# Substitutions in a minibinder against a Bacteroidales START-like domain

Our target is a START-like domain-containing protein from Bacteroidales.

Target sequence: MNKKMLTIEYPIRNASISVLWNSVGTALGLSEWFADVVTVAGNEYTFAWDDNEQTAILIDKKPNSFIRFQWAEDMNATAFFEIKISKEAITRGITLVVTDFANPDEMDDLKLLWDKQINELKRKIGI

Starting minibinder: MSEEEIFEELVYRIYRIAMKMLLPVAKEVQDRLAASGIFNEETVEAVERIYRIVSSILRDLKNALMEEVREFFREERERQ

Every structure and every change in binding here comes from computation, not from measurement.

1. Against the starting design, our first template, E to F at position 48 is predicted to make a poorer binder. The glutamate, on binder helix 2, lies against target T26 and A27 and hydrogen bonds to the backbone of A27 and L28. Phenylalanine cannot accept those bonds, which may be why the mutant cannot be placed reliably.

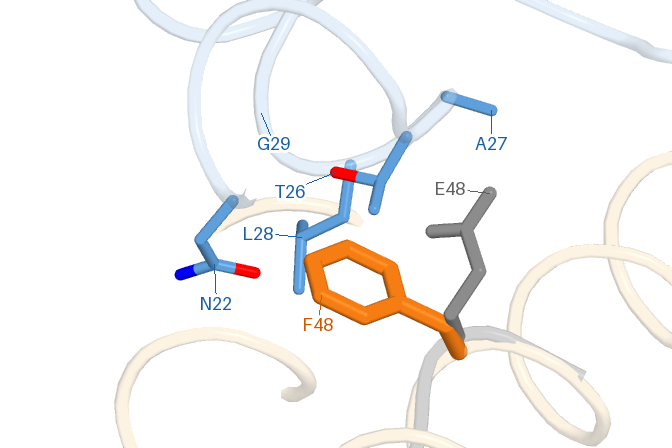
E48F laid onto the earlier design's pose near target T26, A27 and L28, with the old side chain gray, the new one orange and target residues blue. In every panel, a dashed line is a polar contact in that particular model; some don't hold up in repeat predictions, and the text doesn't count them.

2. With A to L at position 26, we expect an equivalent binder. This helix 1 alanine rests against target L28. The leucine only grazes that residue, so its extra carbons seem to buy nothing.

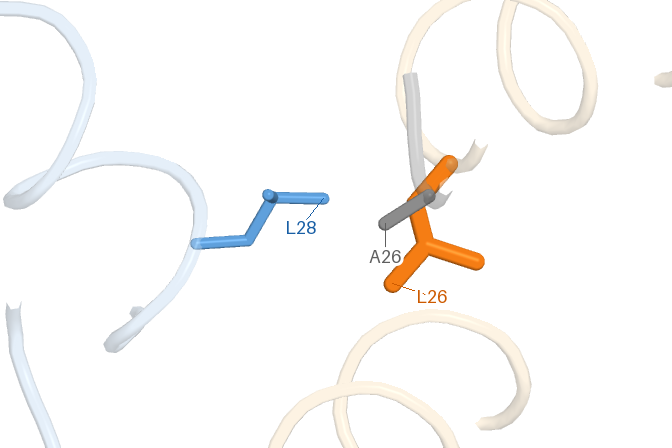
A26L beside target L28.

3. For E to D at position 48, the predicted direction of binding is upward. Aspartate keeps the contact with target T26 and the backbone bonds to A27 and L28, perhaps holding them with a shorter, less floppy side chain. Elsewhere, binder Q30 gains a hydrogen bond to target N22, while binder L23 leaves target S31. This mutant becomes the template.

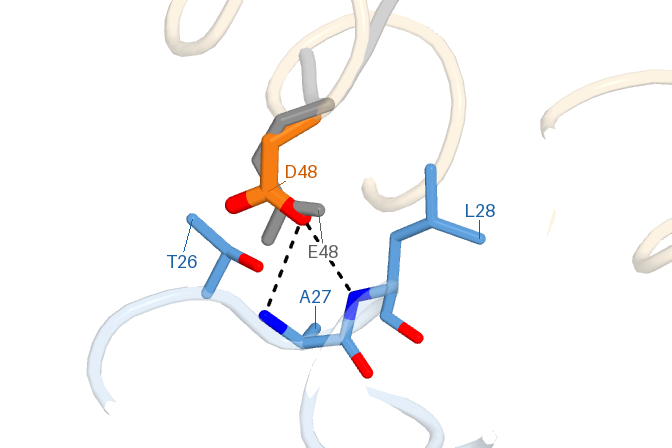
E48D with target T26, A27 and L28.

4. Against that template, Y to M at position 12, Y to L at 51 and R to K at 52 are predicted to give a far poorer binder. In the template, Y12 hydrogen bonds to target E53, Y51 lies on target A27 and L28 and bonds to the V38 backbone, and R52 meets target A27 and V40. The mutant has no dependable placement. Losing the tyrosine hydroxyls could matter, but we cannot single out one substitution.

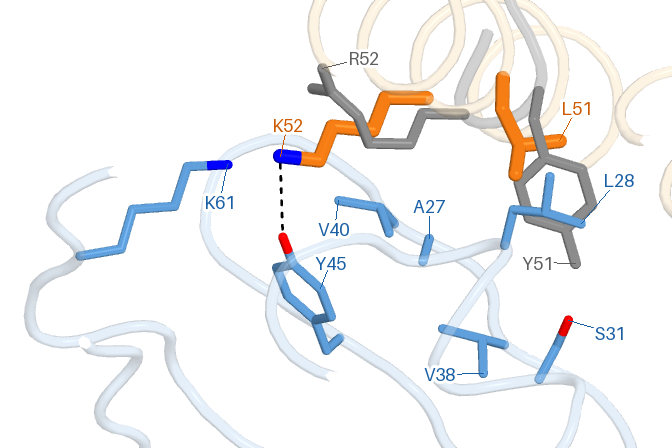
Y51L and R52K near target A27, L28, V38 and V40.

5. With R to Q at position 52 and S to A at 55, we expect a far superior binder. On helix 2, glutamine keeps the arginine's contacts with target A27 and V40, while alanine trades the serine's contact with T39 for a light touch on V38 and T39. Binder R16 gains a salt bridge to target D36, and binder R59 a hydrogen bond to target T39. Removing a positive charge near target K61 may help, though the credit belongs to the pair. We carry both forward.

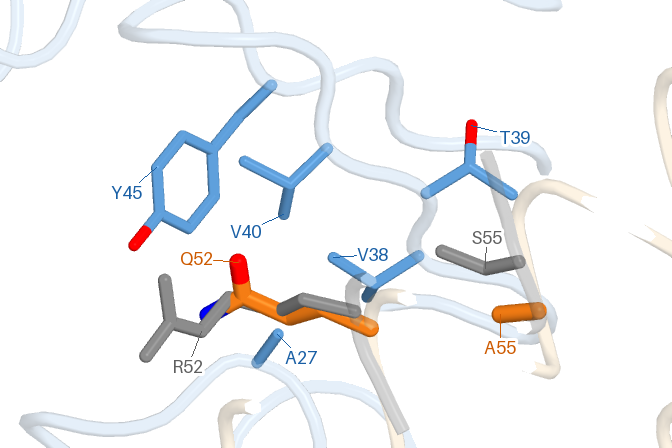
R52Q and S55A with target A27, V38, T39 and V40.

6. A to E at position 26 sends predicted binding sharply downward. Where the alanine sits against target L28, we now have a carboxylate, and no trustworthy pose emerges. Leucine is tolerated here, so charge beside a hydrophobic side chain is a likelier problem than size.

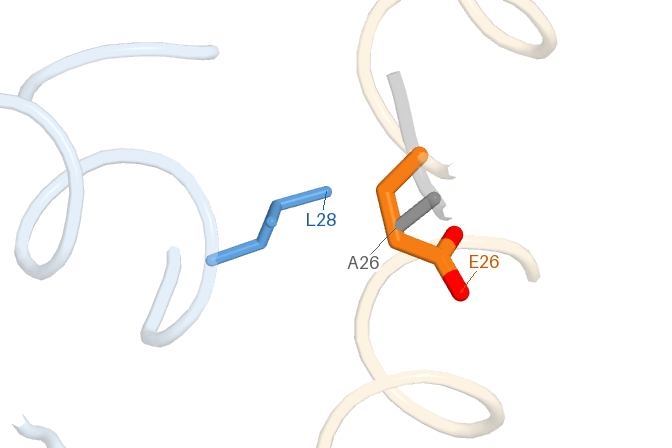
A26E beside target L28.

7. Against the template, E to L at position 41 is predicted to make a better binder. At the start of helix 2, the glutamate touches target P63 and hydrogen bonds to N64. Leucine gives up the bond and keeps P63, whose nonpolar ring plausibly prefers a nonpolar partner. L41 joins the template.

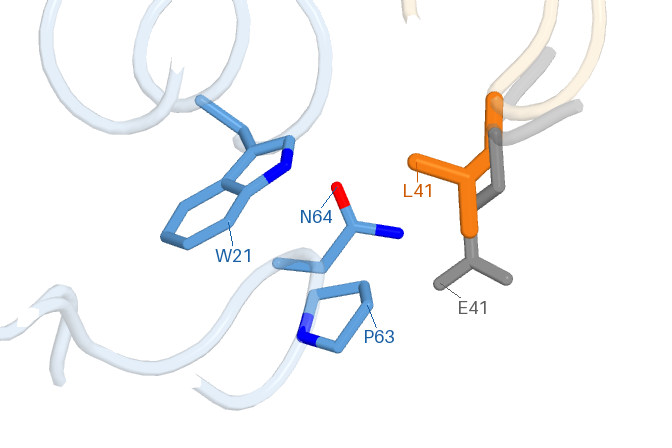
E41L near target W21, P63 and N64.

8. With A to V at position 26, K to M at 27 and Q to L at 30, we expect an inferior binder. Valine still meets target L28. Methionine stays against L28 and E32 but cannot keep the lysine's salt bridge to E32, and leucine drops the hydrogen bond to target N22. Binder F39 also leaves target S18 and V19, although binder Y51 picks up a bond to the target's V38 backbone. This mutant alone cannot apportion the blame, and the template stays.

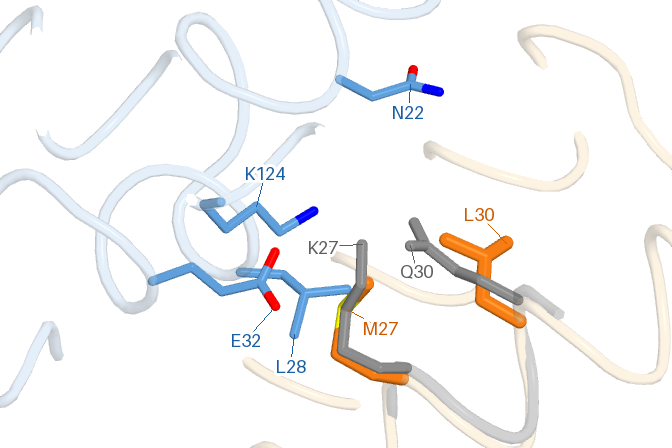
K27M and Q30L near target N22, L28 and E32.

9. For A to F at position 55 with R to N at 59, the predicted direction is steeply downward. The template's R59, on helix 2, hydrogen bonds to target T39 and T46 and forms a salt bridge with E53. Asparagine is short and neutral, and a ring at 55 may crowd target V38 and T39, which alanine just brushes. Either could explain why the mutant finds no convincing pose.

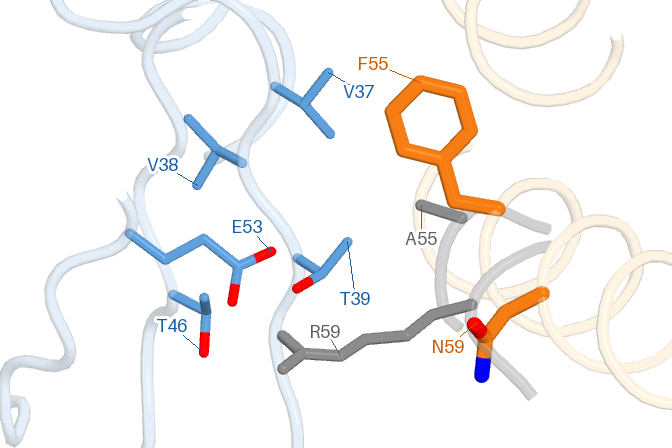
R59N and A55F near target V38, T39, T46 and E53.

10. Against the template, L to R at position 23 is predicted to leave binding about the same. The helix 1 leucine touches target E32. Arginine forms a salt bridge with it and hydrogen bonds to the backbone of target S31 and D36. But binder K27 loses its own bridge to E32, so we may simply be swapping partners. We keep leucine.

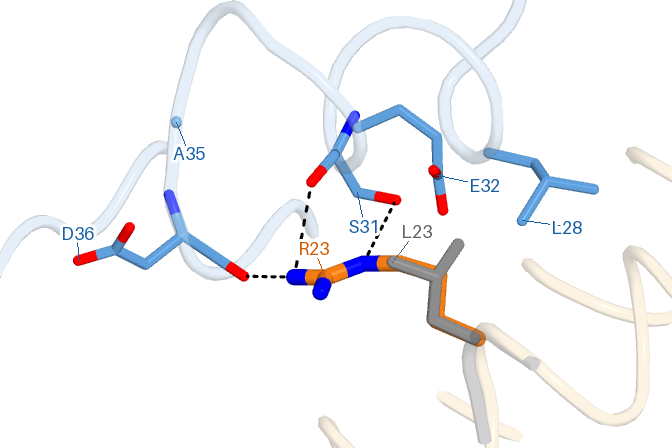
L23R with target S31, E32 and D36.

11. With V to F at position 47 and A to E at 55, we expect a far inferior binder. Both original helix 2 residues make only glancing contact, V47 with target L28 and A55 with target V38 and T39. The mutant cannot be positioned with confidence. Light contact need not mean spare room, though we cannot tell which substitution is responsible.

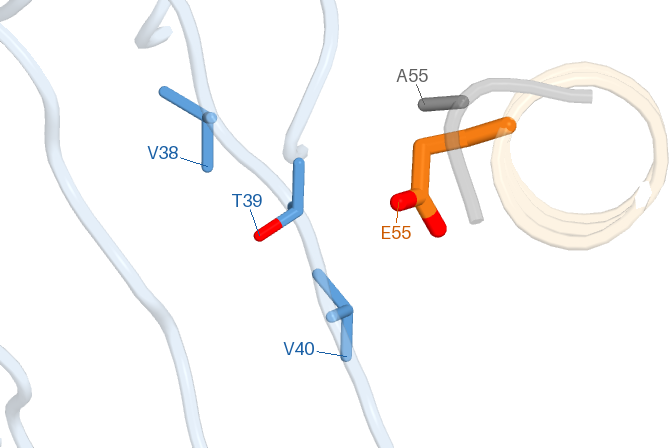
A55E near target V38, T39 and V40.

12. Q to L at position 30, on its own, moves predicted binding downward. Glutamine hydrogen bonds to target N22 and leans on L28, whereas leucine merely skims L28. Binder F39 again comes away from target S18 and V19, so the cost may include disturbing that loop residue. This substitution could be enough to account for mutant 8.

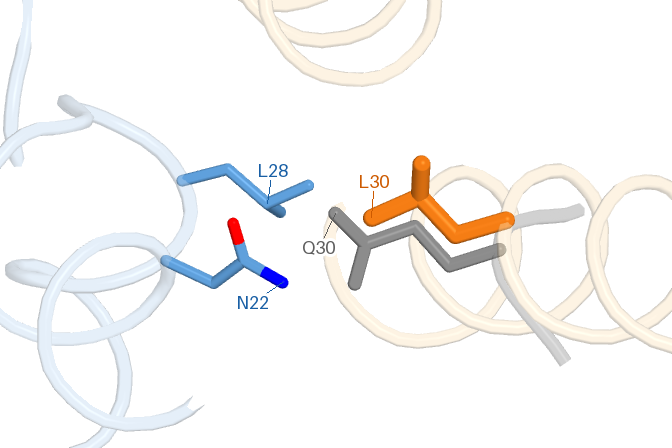
Q30L with target N22 and L28.

13. Against the template, R to F at position 16, S to A at 36 and V to I at 44 are predicted to make a better binder. Phenylalanine, on helix 1, gives up salt bridges to target D36 and D50 but spreads across D36, V37, A48, W49 and D50. Isoleucine, on helix 2, adds target S18 to the valine's contact with N22. Binder position 36 makes no lasting contact either way. Binder Y15 now reaches target V37, and binder Y51 bonds to the V38 backbone. Broader nonpolar contact is a plausible explanation, with no substitution isolated, and all three enter the template.

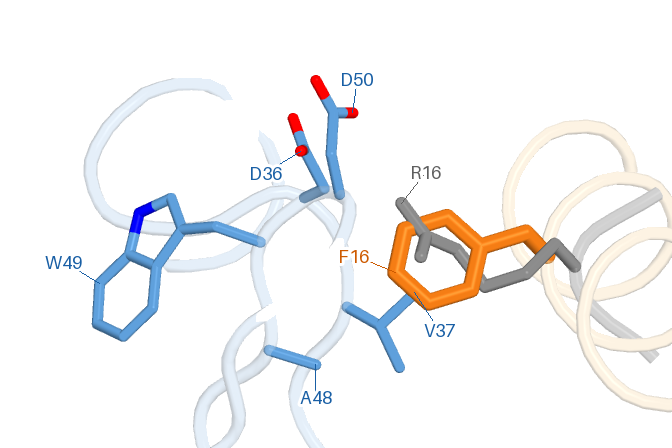
R16F with target D36, V37, A48, W49 and D50.

14. With I to A at position 44, we expect a far inferior binder. Alanine loses target S18 and scarcely reaches N22, and binder F39 loses S18, V19 and N22 as well. The branched side chain seems both to cover this target helix and to support the loop phenylalanine.

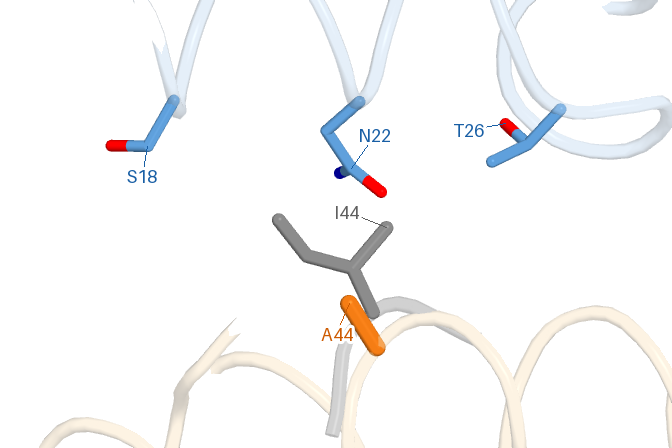
I44A near target S18, N22 and T26.

15. For K to N at position 27, Q to K at 30 and R to H at 59, the predicted direction is sharply downward. Asparagine loses the salt bridge to target E32. The new lysine takes it up, but abandons the bond to target N22. Histidine loses the arginine's hydrogen bonds to target T39 and T46. The replacement bridge apparently cannot offset these losses, whose separate costs are unknown.

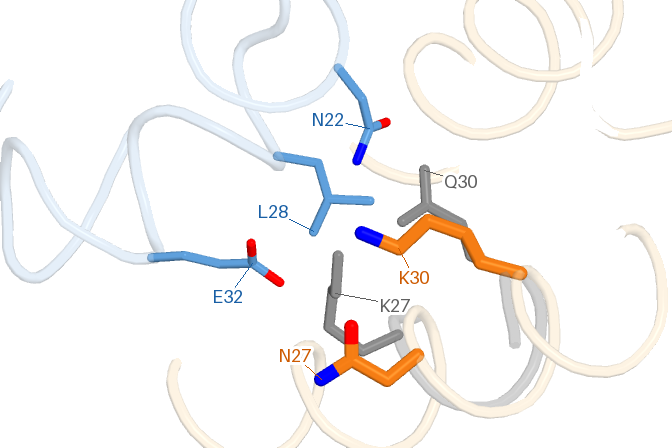
Q30K and K27N near target N22, L28 and E32.

16. Against the template, F to T at position 39 is predicted to give a poorer binder. From the loop between the binder's helices, the ring covers target S18, V19 and N22, and threonine is presumably too small to reach them. Binder Y51 also loses its bond to the target's V38 backbone. A salt bridge gained between binder R59 and target E53 does not make up the difference.

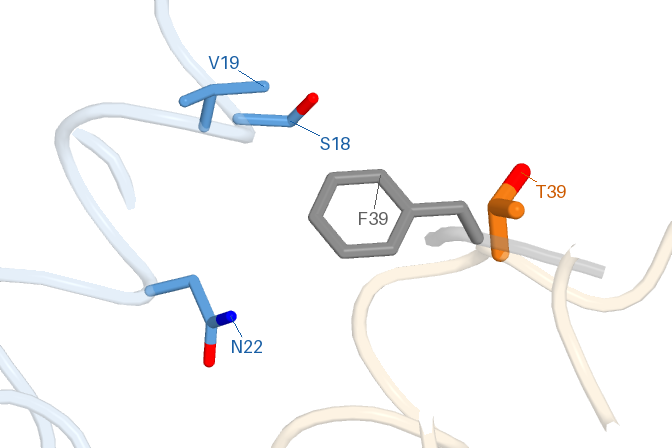
F39T near target S18, V19 and N22.

17. With L to Y at position 23, we expect a far inferior binder. Tyrosine keeps the contact with target E32, hydrogen bonds to it and adds L28. Around it, though, binder F16 loses target D50, K27 loses close contact with target E32, and Y51 loses its bond to the target backbone. Since flexible arginine is tolerated here, the rigid ring may be shifting its neighbours.

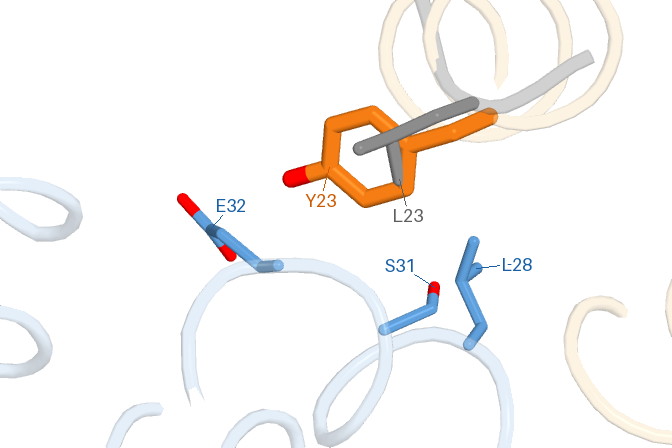
L23Y with target L28, S31 and E32.

18. A to L at position 26 with E to D at 78 leaves predicted binding level. Leucine rests on target L28, as alanine does, and position 78, at the far end of helix 2, stays clear of the target. Binder Q52 slips off target A27 at no evident cost. Again, bulk at 26 seems to add little, and we keep the template.

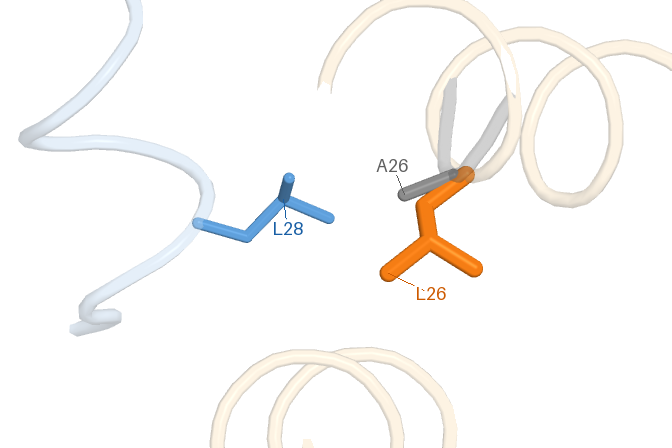
A26L against target L28.

19. Against the template, Q to N at position 30, I to L at 38 and Q to E at 52 are predicted to leave binding about unchanged. Asparagine only brushes target N22 and L28, loop position 38 has no stable contact, and glutamate keeps target V40 but loses A27. Binder K27 also parts from target E32. The contacts do not explain why these losses cost so little, but they suggest that neither the N22 bond nor the E32 bridge is indispensable. The template stands.

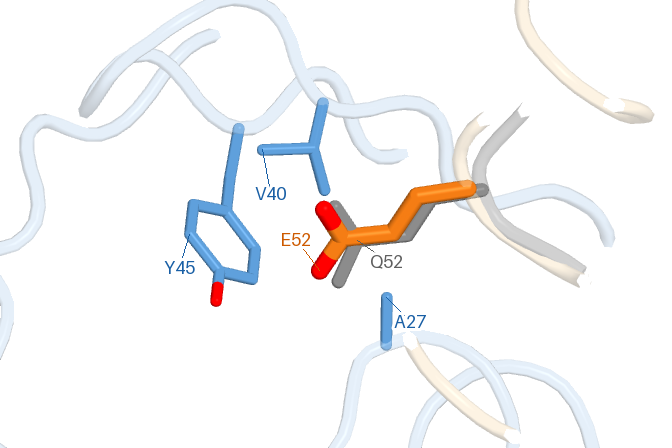
Q52E near target A27, V40 and Y45.

Our best design is therefore mutant 13, predicted to bind far better than the start. Its confidently modelled interface comes with F16, A36, L41, I44, D48, Q52 and A55.

Its sequence: MSEEEIFEELVYRIYFIAMKMLLPVAKEVQDRLAAAGIFNLETIEAVDRIYQIVASILRDLKNALMEEVREFFREERERQ

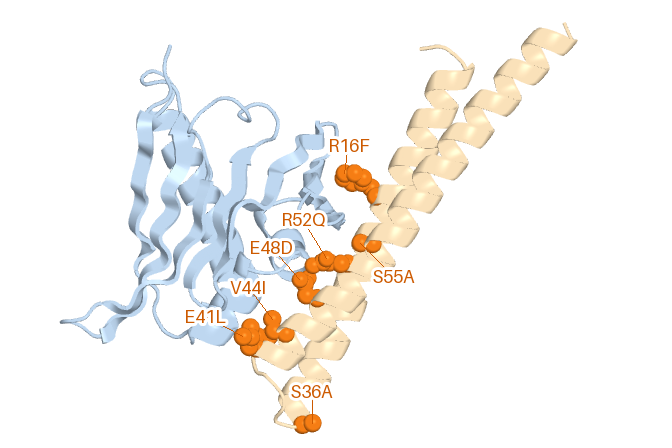
The whole final complex, with the target pale blue, the binder pale orange and side chains that differ from the start as orange spheres.

So what does this target want? The predictions favor nonpolar cover in several places: a ring at binder position 39 and a branched side chain at 44 over target S18 to N22, and leucine at 41 against target P63. The best design also places F16 across target D36, V37 and A48 to D50, with Y15 and M19 on V37.

For polar contacts, they favor aspartate at binder position 48, bonding to the backbone of target A27 and L28. They also support keeping Y51, which bonds to target S31 and the V38 backbone, and R59, which bonds to target T39 and T46, though those two are only ever changed in combination. Glutamine at 52 and alanine at 55 are favored as a pair. A neutral amide suits 30, and lysine at 27 is a reasonable partner for target E32.

The predictions argue against glutamate at 26, tyrosine at 23, leucine at 30, phenylalanine at 48, small residues at 39 or 44 and, less certainly, bulk at 47 or 55. A new hydrogen bond or salt bridge is not expected to help much if it costs the neighbouring contacts.